A binding site made largely of loops poses a mixed chemical problem: a partner must cover nonpolar side chains while accommodating the backbone polar groups and charges among them. The target here, a thioredoxin-like fold domain-containing protein, presented such a site, bordered by helical residues. The binder was a nanobody (VHH).

Target sequence: MGHNIEVFTAGCHLCKETMEIVQKAKCSECTVTEYNILEKCESEICLKKAKEYGIKTVPTIVIDRKIAIEGKPTTRQVKDALGL

Starting nanobody: EVQLLESGGGEVQPGGSLRLSCAASGFTFSDYDMHWYRQAPGKQREWVSTIYDEEVILYAESVKGRFTISRDNAKNTLYLQMSSLRAEDTAVYYCARRDDDDPDAFVWGQGTLVTVKP

Predicted complex (target, then binder):
Amino acid sequence: MGHNIEVFTAGCHLCKETMEIVQKAKCSECTVTEYNILEKCESEICLKKAKEYGIKTVPTIVIDRKIAIEGKPTTRQVKDALGL
Amino acid sequence: EVQLLESGGGEVQPGGSLRLSCAASGFTFSDYDMHWYRQAPGKQREWVSTIYDEEVILYAESVKGRFTISRDNAKNTLYLQMSSLRAEDTAVYYCARRDDDDPDAFVWGQGTLVTVKP
Repeated sequence: MGHNIEVFTAGCHLCKETMEIVQKAKCSECTVTEYNILEKCESEICLKKAKEYGIKTVPTIVIDRKIAIEGKPTTRQVKDALGL
Repeated sequence: EVQLLESGGGEVQPGGSLRLSCAASGFTFSDYDMHWYRQAPGKQREWVSTIYDEEVILYAESVKGRFTISRDNAKNTLYLQMSSLRAEDTAVYYCARRDDDDPDAFVWGQGTLVTVKP
């Protein structure tokens, strides 16, 4: 059973580090989707998700439709949030 | 012609506050999402904050709780209220609007220098 991991980013240094940590810590059956808030194609879906989840900062990690971690995580934080 | 002009930069002690302004002209200001970026010496320009509409305001984690973006559409002005400033906040701060023709490009202001003395 995998988790749906959604990471809200803006192309910042901490965002890149966050994506690297998430990719290394995720389960093999987890999915990771990056929502870069600065990309043009994003206006409807990225903003709609940000409103729905109440995203206020980036990077932010959403797991299974709930905000799990705000800011750059540690590997331990990601694994704990995934029950690993 | 689209113009963005930042002001309000200066020298400040750690823990101090500054308010940056960005005067916009040449476009319908209220129709655009507005951004603040900054660039420290020798580093790439980095995103700080965006105001999309009244309900969607986003901050880089590094400035969360210390910086507040706002806008006054009647005055065509974007603001960044900075508090609890740290040495790492030293940078040239830029106001930005996305380009109409190139989805990957921004229209930038000239920048205003913020220096936080150690």

All structures and binding outcomes below were predicted, with no experimental measurement behind them. Residues are numbered sequentially along each chain, not by an antibody scheme.

In the starting model, the binder's framework Trp47 lay against target Ala10, Ile37, Leu38 and Val58. Binder Tyr59 made backbone-to-backbone hydrogen bonds with target Lys56 and Val58, as framework Glu61 did with the latter. Salt bridges joined binder Glu55 to target Lys51 and binder Lys64 to target Glu70. Further contacts came from the complementarity-determining regions CDR2 and CDR3.

## Variant 1: Y52E+L58D

The CDR2 pair Y52E+L58D was predicted to weaken binding relative to the start. Binder Tyr52 had hydrogen-bonded to the backbone of target Ile37 and touched Leu47, while binder Leu58 had rested on target Ile37, Ile55 and Lys56. The variant could not be placed reliably. Carboxylates are probably costly to bury on this largely nonpolar surface, although the substitutions were not separated.

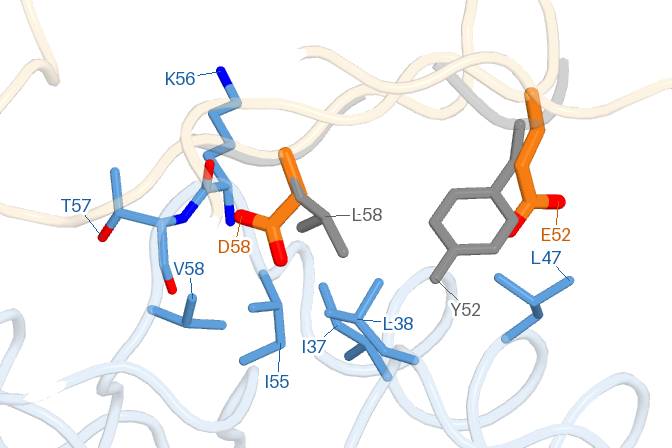
Y52E+L58D laid onto the earlier pose, with old side chains gray, new ones orange and target residues, including Ile37, Leu47 and Ile55, blue. Each close-up shows one of several predicted models, with close polar atoms joined by dashes; the text follows the consensus of the predictions, so the two can differ.

## Variant 2: L58Q

L58Q alone was inferior by the score to the starting design. No dependable pose emerged. Glutamine is close to leucine in size, which suggested that a polar amide was poorly suited to the space beside target Ile37 and Ile55.

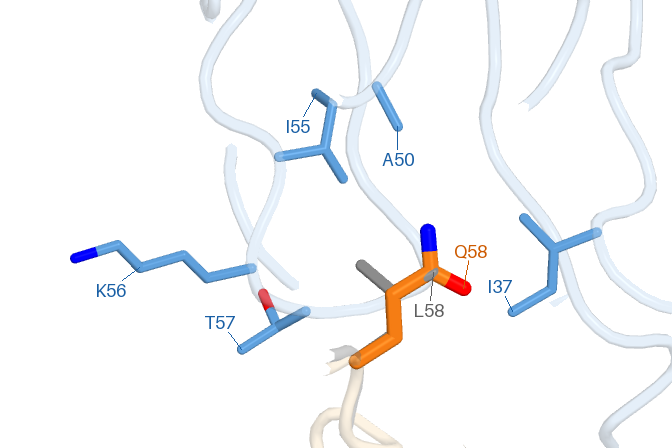
L58Q laid onto the earlier pose, near target Ile37, Ile55 and Lys56.

## Variant 3: R98E

With R98E in CDR3, computed binding went down, and the starting design was retained. Binder Arg98 had hydrogen-bonded to the backbone of target Leu38. Glutamate reverses the charge and cannot act as a donor, either of which could have mattered, but the new pose was too uncertain to interpret.

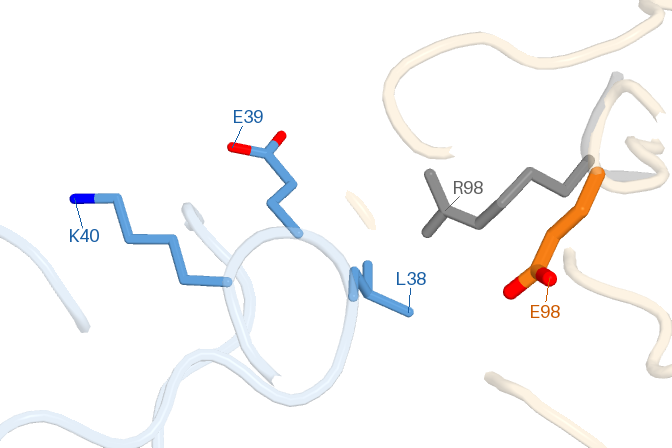
R98E beside target Leu38, Glu39 and Lys40.

## Variant 4: Y52F+V56Y

Y52F+V56Y was predicted to strengthen binding and became the best design so far. In CDR2, Val56 had only grazed target Leu47 and Lys51. Tyr56 covered target Leu47, Ala50 and Lys51 and hydrogen-bonded to the backbone of Ala50 and Ile55. Binder Phe52 stayed on target Leu47 but lacked the hydroxyl that had bonded to Ile37.

The new tyrosine plausibly outweighed the losses, which also included the binder's Glu55 salt bridge and the contacts of its Trp47 and Pro103 with target Ile37 and Lys40, respectively. This variant alone could not apportion the credit.

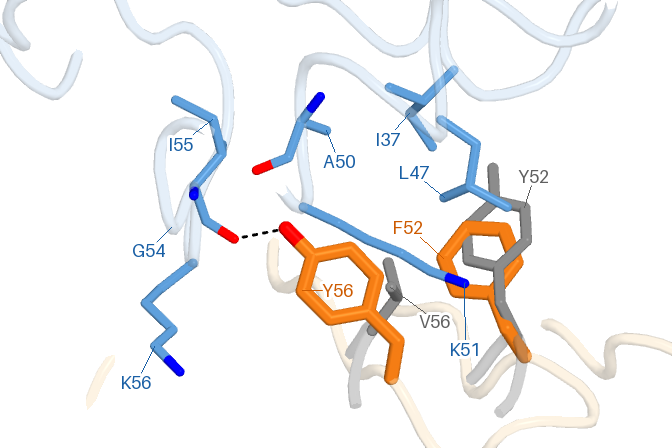
Y52F+V56Y with target Ile37, Leu47, Ala50, Lys51 and Ile55.

## Variant 5: F52N+Y56W+L58I+Y59F

Predicted binding was weaker for F52N+Y56W+L58I+Y59F than for the best design so far. Binder Trp56 covered the same helical residues as tyrosine without its hydrogen bonds, and Asn52 lost target Leu47. Binder Ile58 additionally reached target Thr57 and Val58, and Phe59 preserved the backbone pairing. The losses at binder positions 52 and 56 were therefore the likelier explanation.

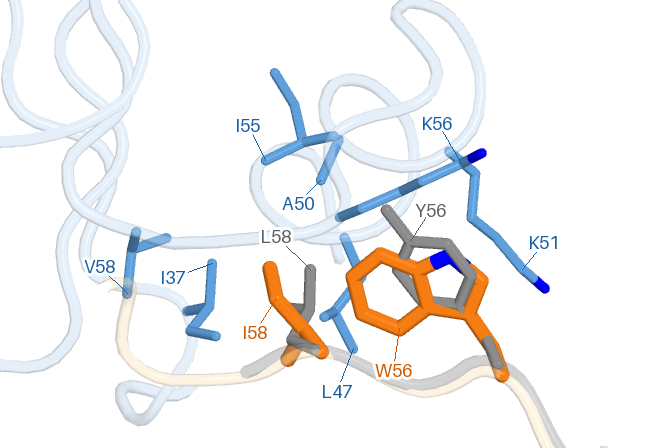
Y56W and L58I among target Ile37, Leu47, Ala50, Lys51 and Ile55.

## Variant 6: F52Y+Y56H

F52Y+Y56H was predicted to diminish binding greatly. The model gave no trustworthy placement. Since binder Tyr52 had been compatible with the starting pose, suspicion fell on His56, which is shorter and more polar than tyrosine and may have failed to span the target helix and reach its backbone.

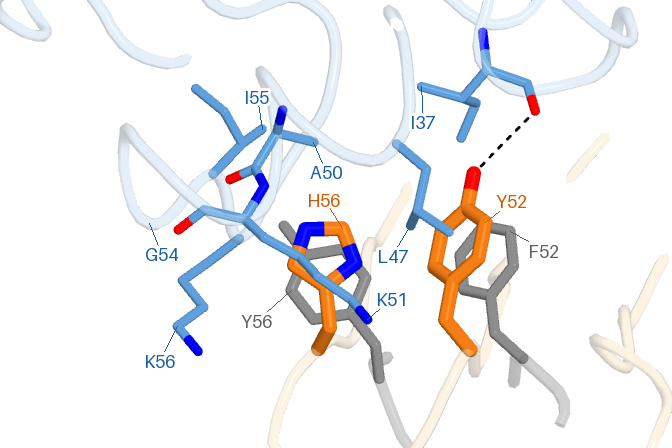
F52Y+Y56H near target Ile37, Leu47, Ala50 and Lys51.

## Variant 7: Y59N

Y59N left computed binding essentially unchanged and was not carried forward. Asn59 in CDR2 paired with the backbone of target Lys56 and Val58 just as tyrosine had. This position apparently contributed through its main chain and had little need of a ring.

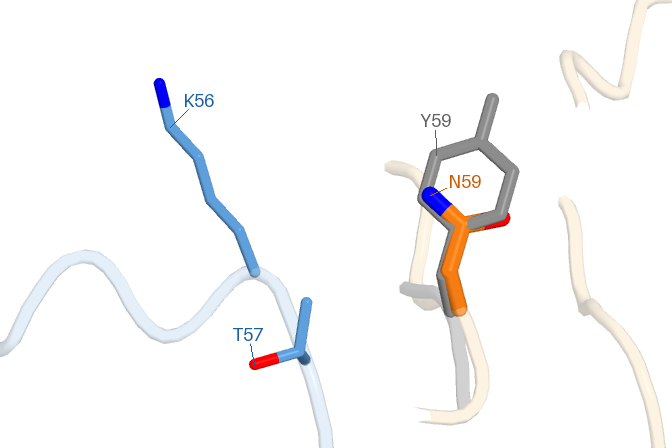
Y59N alongside target Lys56 and Thr57.

## Variant 8: L58E+Y59W

By the score, L58E+Y59W was far inferior to the best design so far. No reliable complex was obtained. A charge beside target Ile37 and Ile55 would fit the earlier results with polar residues at binder position 58, although the bulk of binder Trp59 may also have interfered.

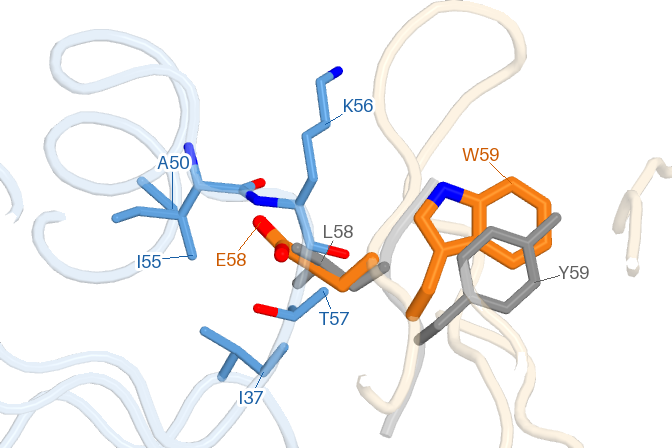
L58E+Y59W with target Ile37, Ile55, Lys56 and Thr57.

## Variant 9: F29M+F52Y+Y56V+D100E

Computed binding went down with F29M+F52Y+Y56V+D100E. Binder Tyr52 regained its hydrogen bond to target Ile37, and the binder's Glu55 salt bridge returned, but its Val56 touched only target Lys51. Positions 29 in CDR1 and 100 in CDR3 had no persistent contact before or after. The restored interactions seemed not to make up for those of binder Tyr56.

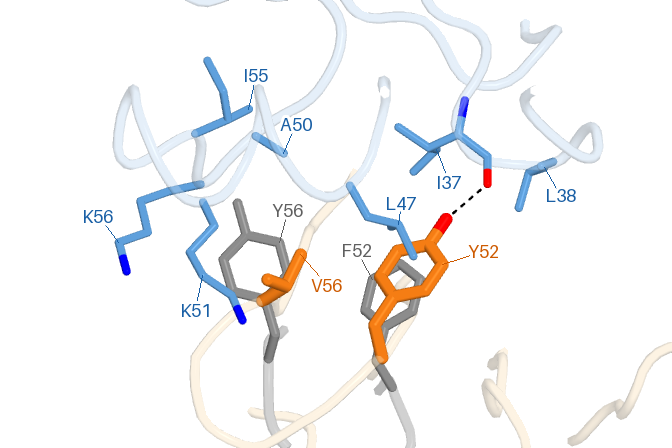
F52Y and Y56V near target Ile37, Leu38, Leu47 and Lys51.

## Variant 10: F52Y+Y56V+I57M+D100E

F52Y+Y56V+I57M+D100E was predicted to weaken binding. The binder again recovered the bond to target Ile37 while giving up those to Ala50 and Ile55. Its Met57, like the isoleucine it replaced, merely brushed the target. The changes at positions 52 and 56, shared with the previous variant, offered the simplest explanation.

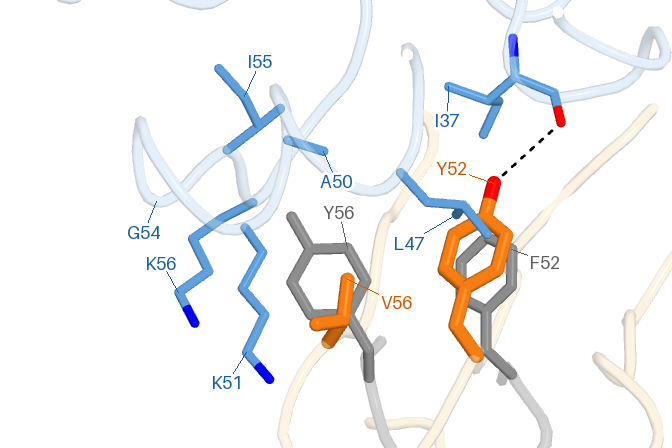
F52Y and Y56V with target Ile37, Ala50, Lys51 and Ile55.

## Variant 11: L58V

The single substitution L58V was predicted to boost binding greatly, and it joined Y52F+V56Y in the best design so far. The valine kept contact with target Ile37 and Lys56 and exchanged Ile55 for Thr57, while binder Trp47 regained target Ile37. A shorter, β-branched side chain may have let the surfaces settle together and favored the extended backbone used for pairing next door. The modest contact changes did not fully explain so large a gain.

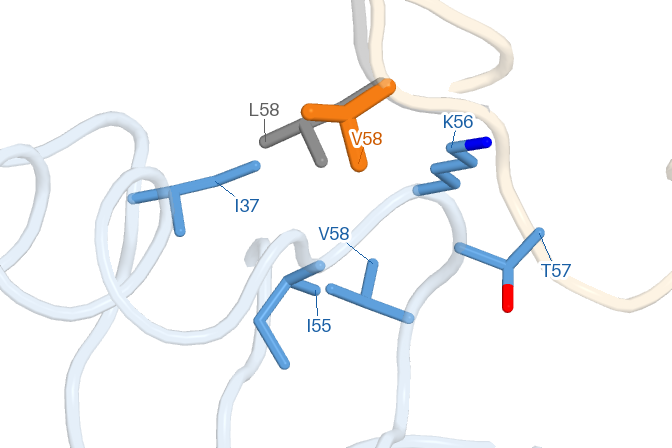
L58V among target Ile37, Ile55, Lys56, Thr57 and Val58.

## Variant 12: E54D

Predicted binding was about the same after E54D in CDR2, so the design stayed as it was. Binder Glu54 had made no lasting contact, whereas Asp54 formed a salt bridge with target Lys51. Binder Thr50 also gained target Leu38, and binder Phe52 lost target Ile37. These changes may have cancelled, and surface ion pairs often yield little once desolvation is paid for.

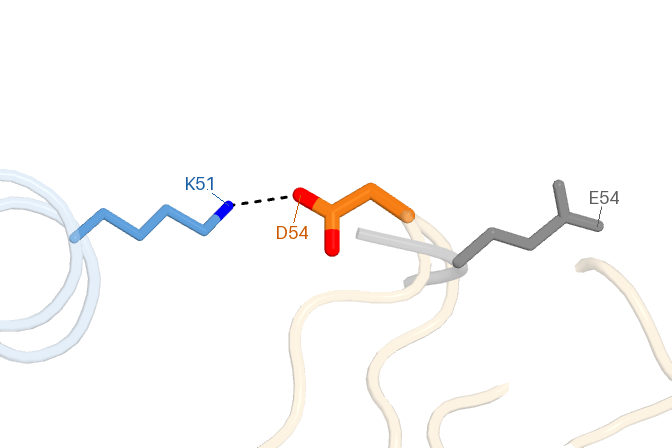
E54D and target Lys51, with the old binder laid onto the new pose.

## Variant 13: Y56I

Y56I made predicted binding much weaker. Binder Ile56 retained target Lys51 but lost the packing against Leu47 and Ala50, along with the hydrogen bonds to the backbone. A renewed salt bridge from binder Glu55 did not compensate. Hydrophobicity alone appeared insufficient here without the reach and hydroxyl of tyrosine.

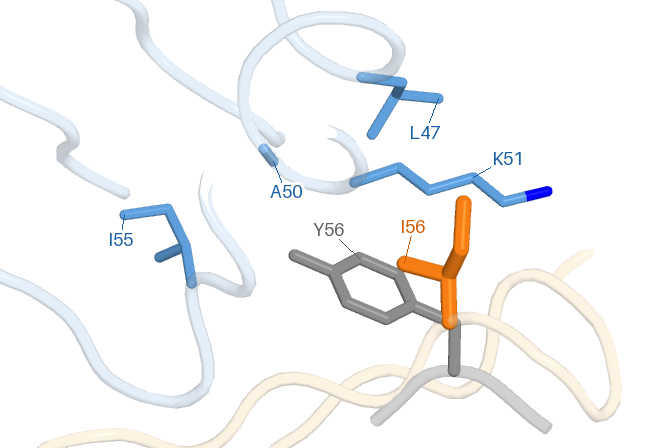
Y56I facing target Leu47, Ala50, Lys51 and Ile55.

## Variant 14: Y56V

With Y56V, computed binding went down sharply. Like isoleucine, valine reached only target Lys51. Because this reversion left binder Phe52 in place, it isolated the contribution of Tyr56 and supported the interpretation of variant 4.

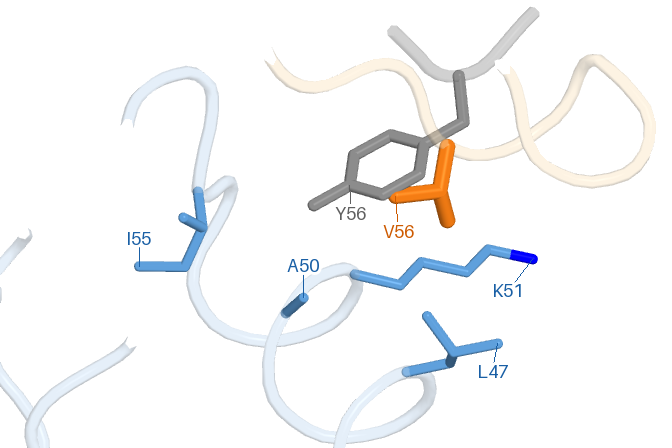
Y56V facing target Leu47, Ala50, Lys51 and Ile55.

## Variant 15: F29M+Y32V+E54D+D104G

F29M+Y32V+E54D+D104G was superior by the score, and all four substitutions entered the best design so far. Binder Asp54 bridged to target Lys51 and binder Thr50 met target Leu38, but both had happened without benefit with E54D alone. Positions 29 and 32 in CDR1 and 104 in CDR3 made no stable target contact in either form. The contacts thus left the gain unexplained; an indirect effect on loop conformation was possible.

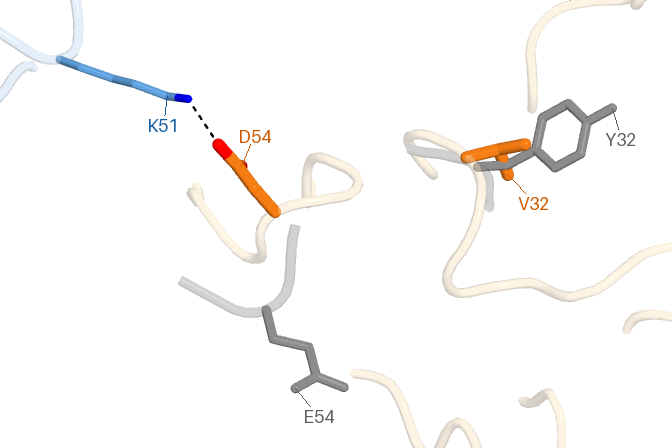
E54D and Y32V with target Lys51, the old binder laid onto the new pose.

## Variant 16: F52M+D54T+V58W+R98W

F52M+D54T+V58W+R98W was predicted to weaken binding severely. The binder's Met52 scarcely reached target Leu47, its Thr54 traded the salt bridge for contact with that leucine, and its Trp98 lost the hydrogen bond to target Leu38. Binder Trp58 spread over target Ile37, Ala50, Ile55, Lys56 and Val58, yet both it and binder Glu61 lost target Thr57. The large ring may have displaced its neighbors, though any of the four changes could have contributed.

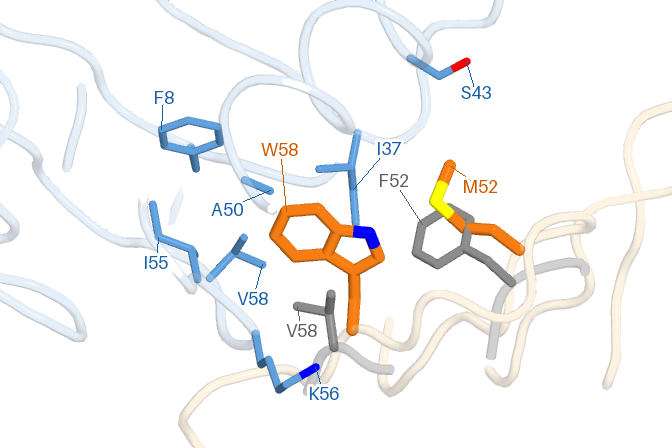
V58W and F52M near target Phe8, Ile37, Ala50 and Ile55.

## Variant 17: F52Y+D54P+Y56V+V58L

Predicted binding was far weaker with F52Y+D54P+Y56V+V58L. Binder Tyr52 recovered its bond to target Ile37, but Pro54 offered no salt bridge and Val56 no hydrogen bonds to the target backbone. Binder Leu58 touched target Ile55 rather than Thr57. The result was consistent with removing Tyr56 and Val58 from the binder, each of which had been favored in a single-substitution comparison.

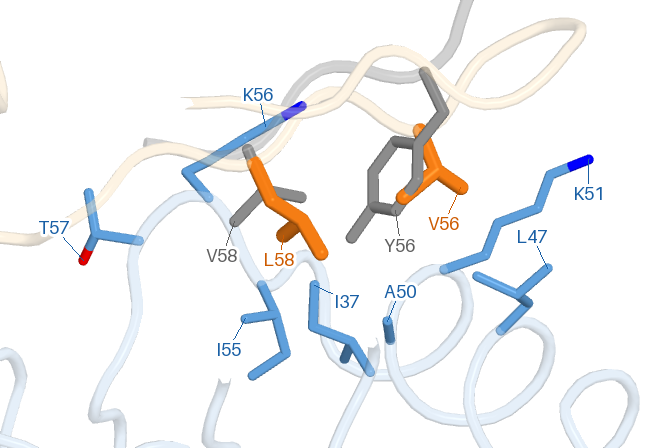
V58L and Y56V with target Ile37, Leu47, Lys51, Ile55 and Thr57.

## Variant 18: F52Y+Y56V+I57M+V58L

The combination F52Y+Y56V+I57M+V58L was markedly inferior by the score. Its binding mode was too uncertain for contacts to be assigned. Binder Asp54 was retained this time, which suggested that the preceding decline need not have depended on proline and that the shared reversions were the likelier cause.

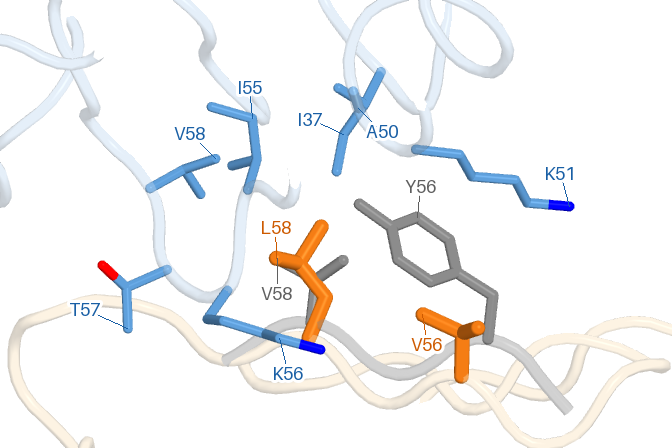
V58L and Y56V near target Ile37, Ala50, Lys51 and Thr57.

## Variant 19: Y56F+R98P

Y56F+R98P was predicted to diminish binding. Binder Phe56 still covered target Leu47, Ala50 and Lys51 but had no hydroxyl to bond with the backbone, and binder Pro98 lost the link to target Leu38. Both substitutions removed hydrogen bonding to the target main chain, a plausible cause, but their shares could not be separated.

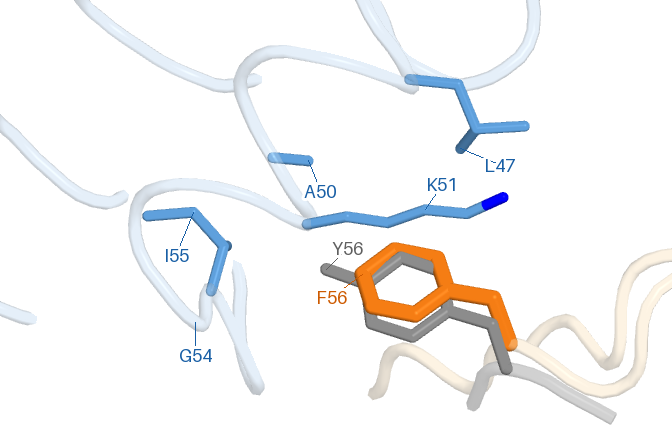
Y56F beside target Leu47, Ala50, Lys51, Gly54 and Ile55.

## The final design and the preferences of the site

The best design overall was variant 15, which carried F29M+Y32V+Y52F+E54D+V56Y+L58V+D104G relative to the start. Its predicted binding was far stronger than that of the starting nanobody, and its interface was modelled with confidence.

Final sequence: EVQLLESGGGEVQPGGSLRLSCAASGFTMSDVDMHWYRQAPGKQREWVSTIFDDEYIVYAESVKGRFTISRDNAKNTLYLQMSSLRAEDTAVYYCARRDDDDPGAFVWGQGTLVTVKP

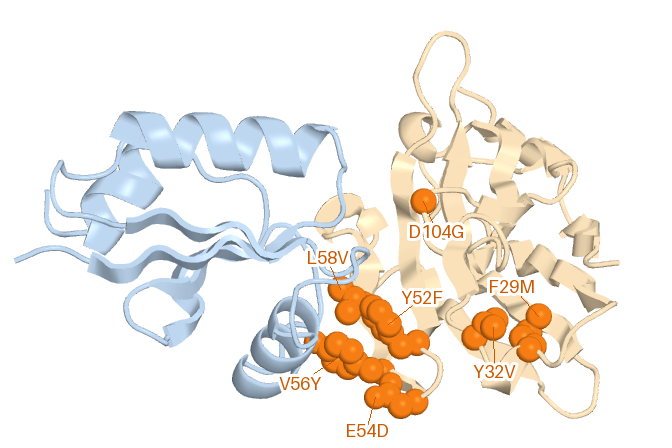
The final complex, with the target pale blue, the binder pale orange and side chains that differ from the start as orange spheres.

The predictions favored an interface built on CDR2 and the adjoining framework. The clearest preferences were tyrosine at binder position 56, whose ring covered the target helix while its hydroxyl reached the backbone, and a compact, nonpolar valine at position 58, against target Ile37 and Thr57. Arginine at binder position 98 fared better than any replacement, though only glutamate was tested alone. Binder Phe52 supplied nonpolar contact, but its advantage over tyrosine was never isolated, and position 59 tolerated asparagine with its backbone pairing intact. The binder's Trp47, Glu61 and Lys64, along with Glu46, which bonded to the backbone of target His13, formed the framework contacts and were never varied.

The predictions argued against aliphatic residues at binder position 56 and polar ones at 58 and, less directly, against charge or great bulk at 58. Salt bridges to target Lys51 brought no evident benefit by themselves. What they favored at this site was closely fitted nonpolar packing combined with hydrogen bonds to the target's exposed backbone.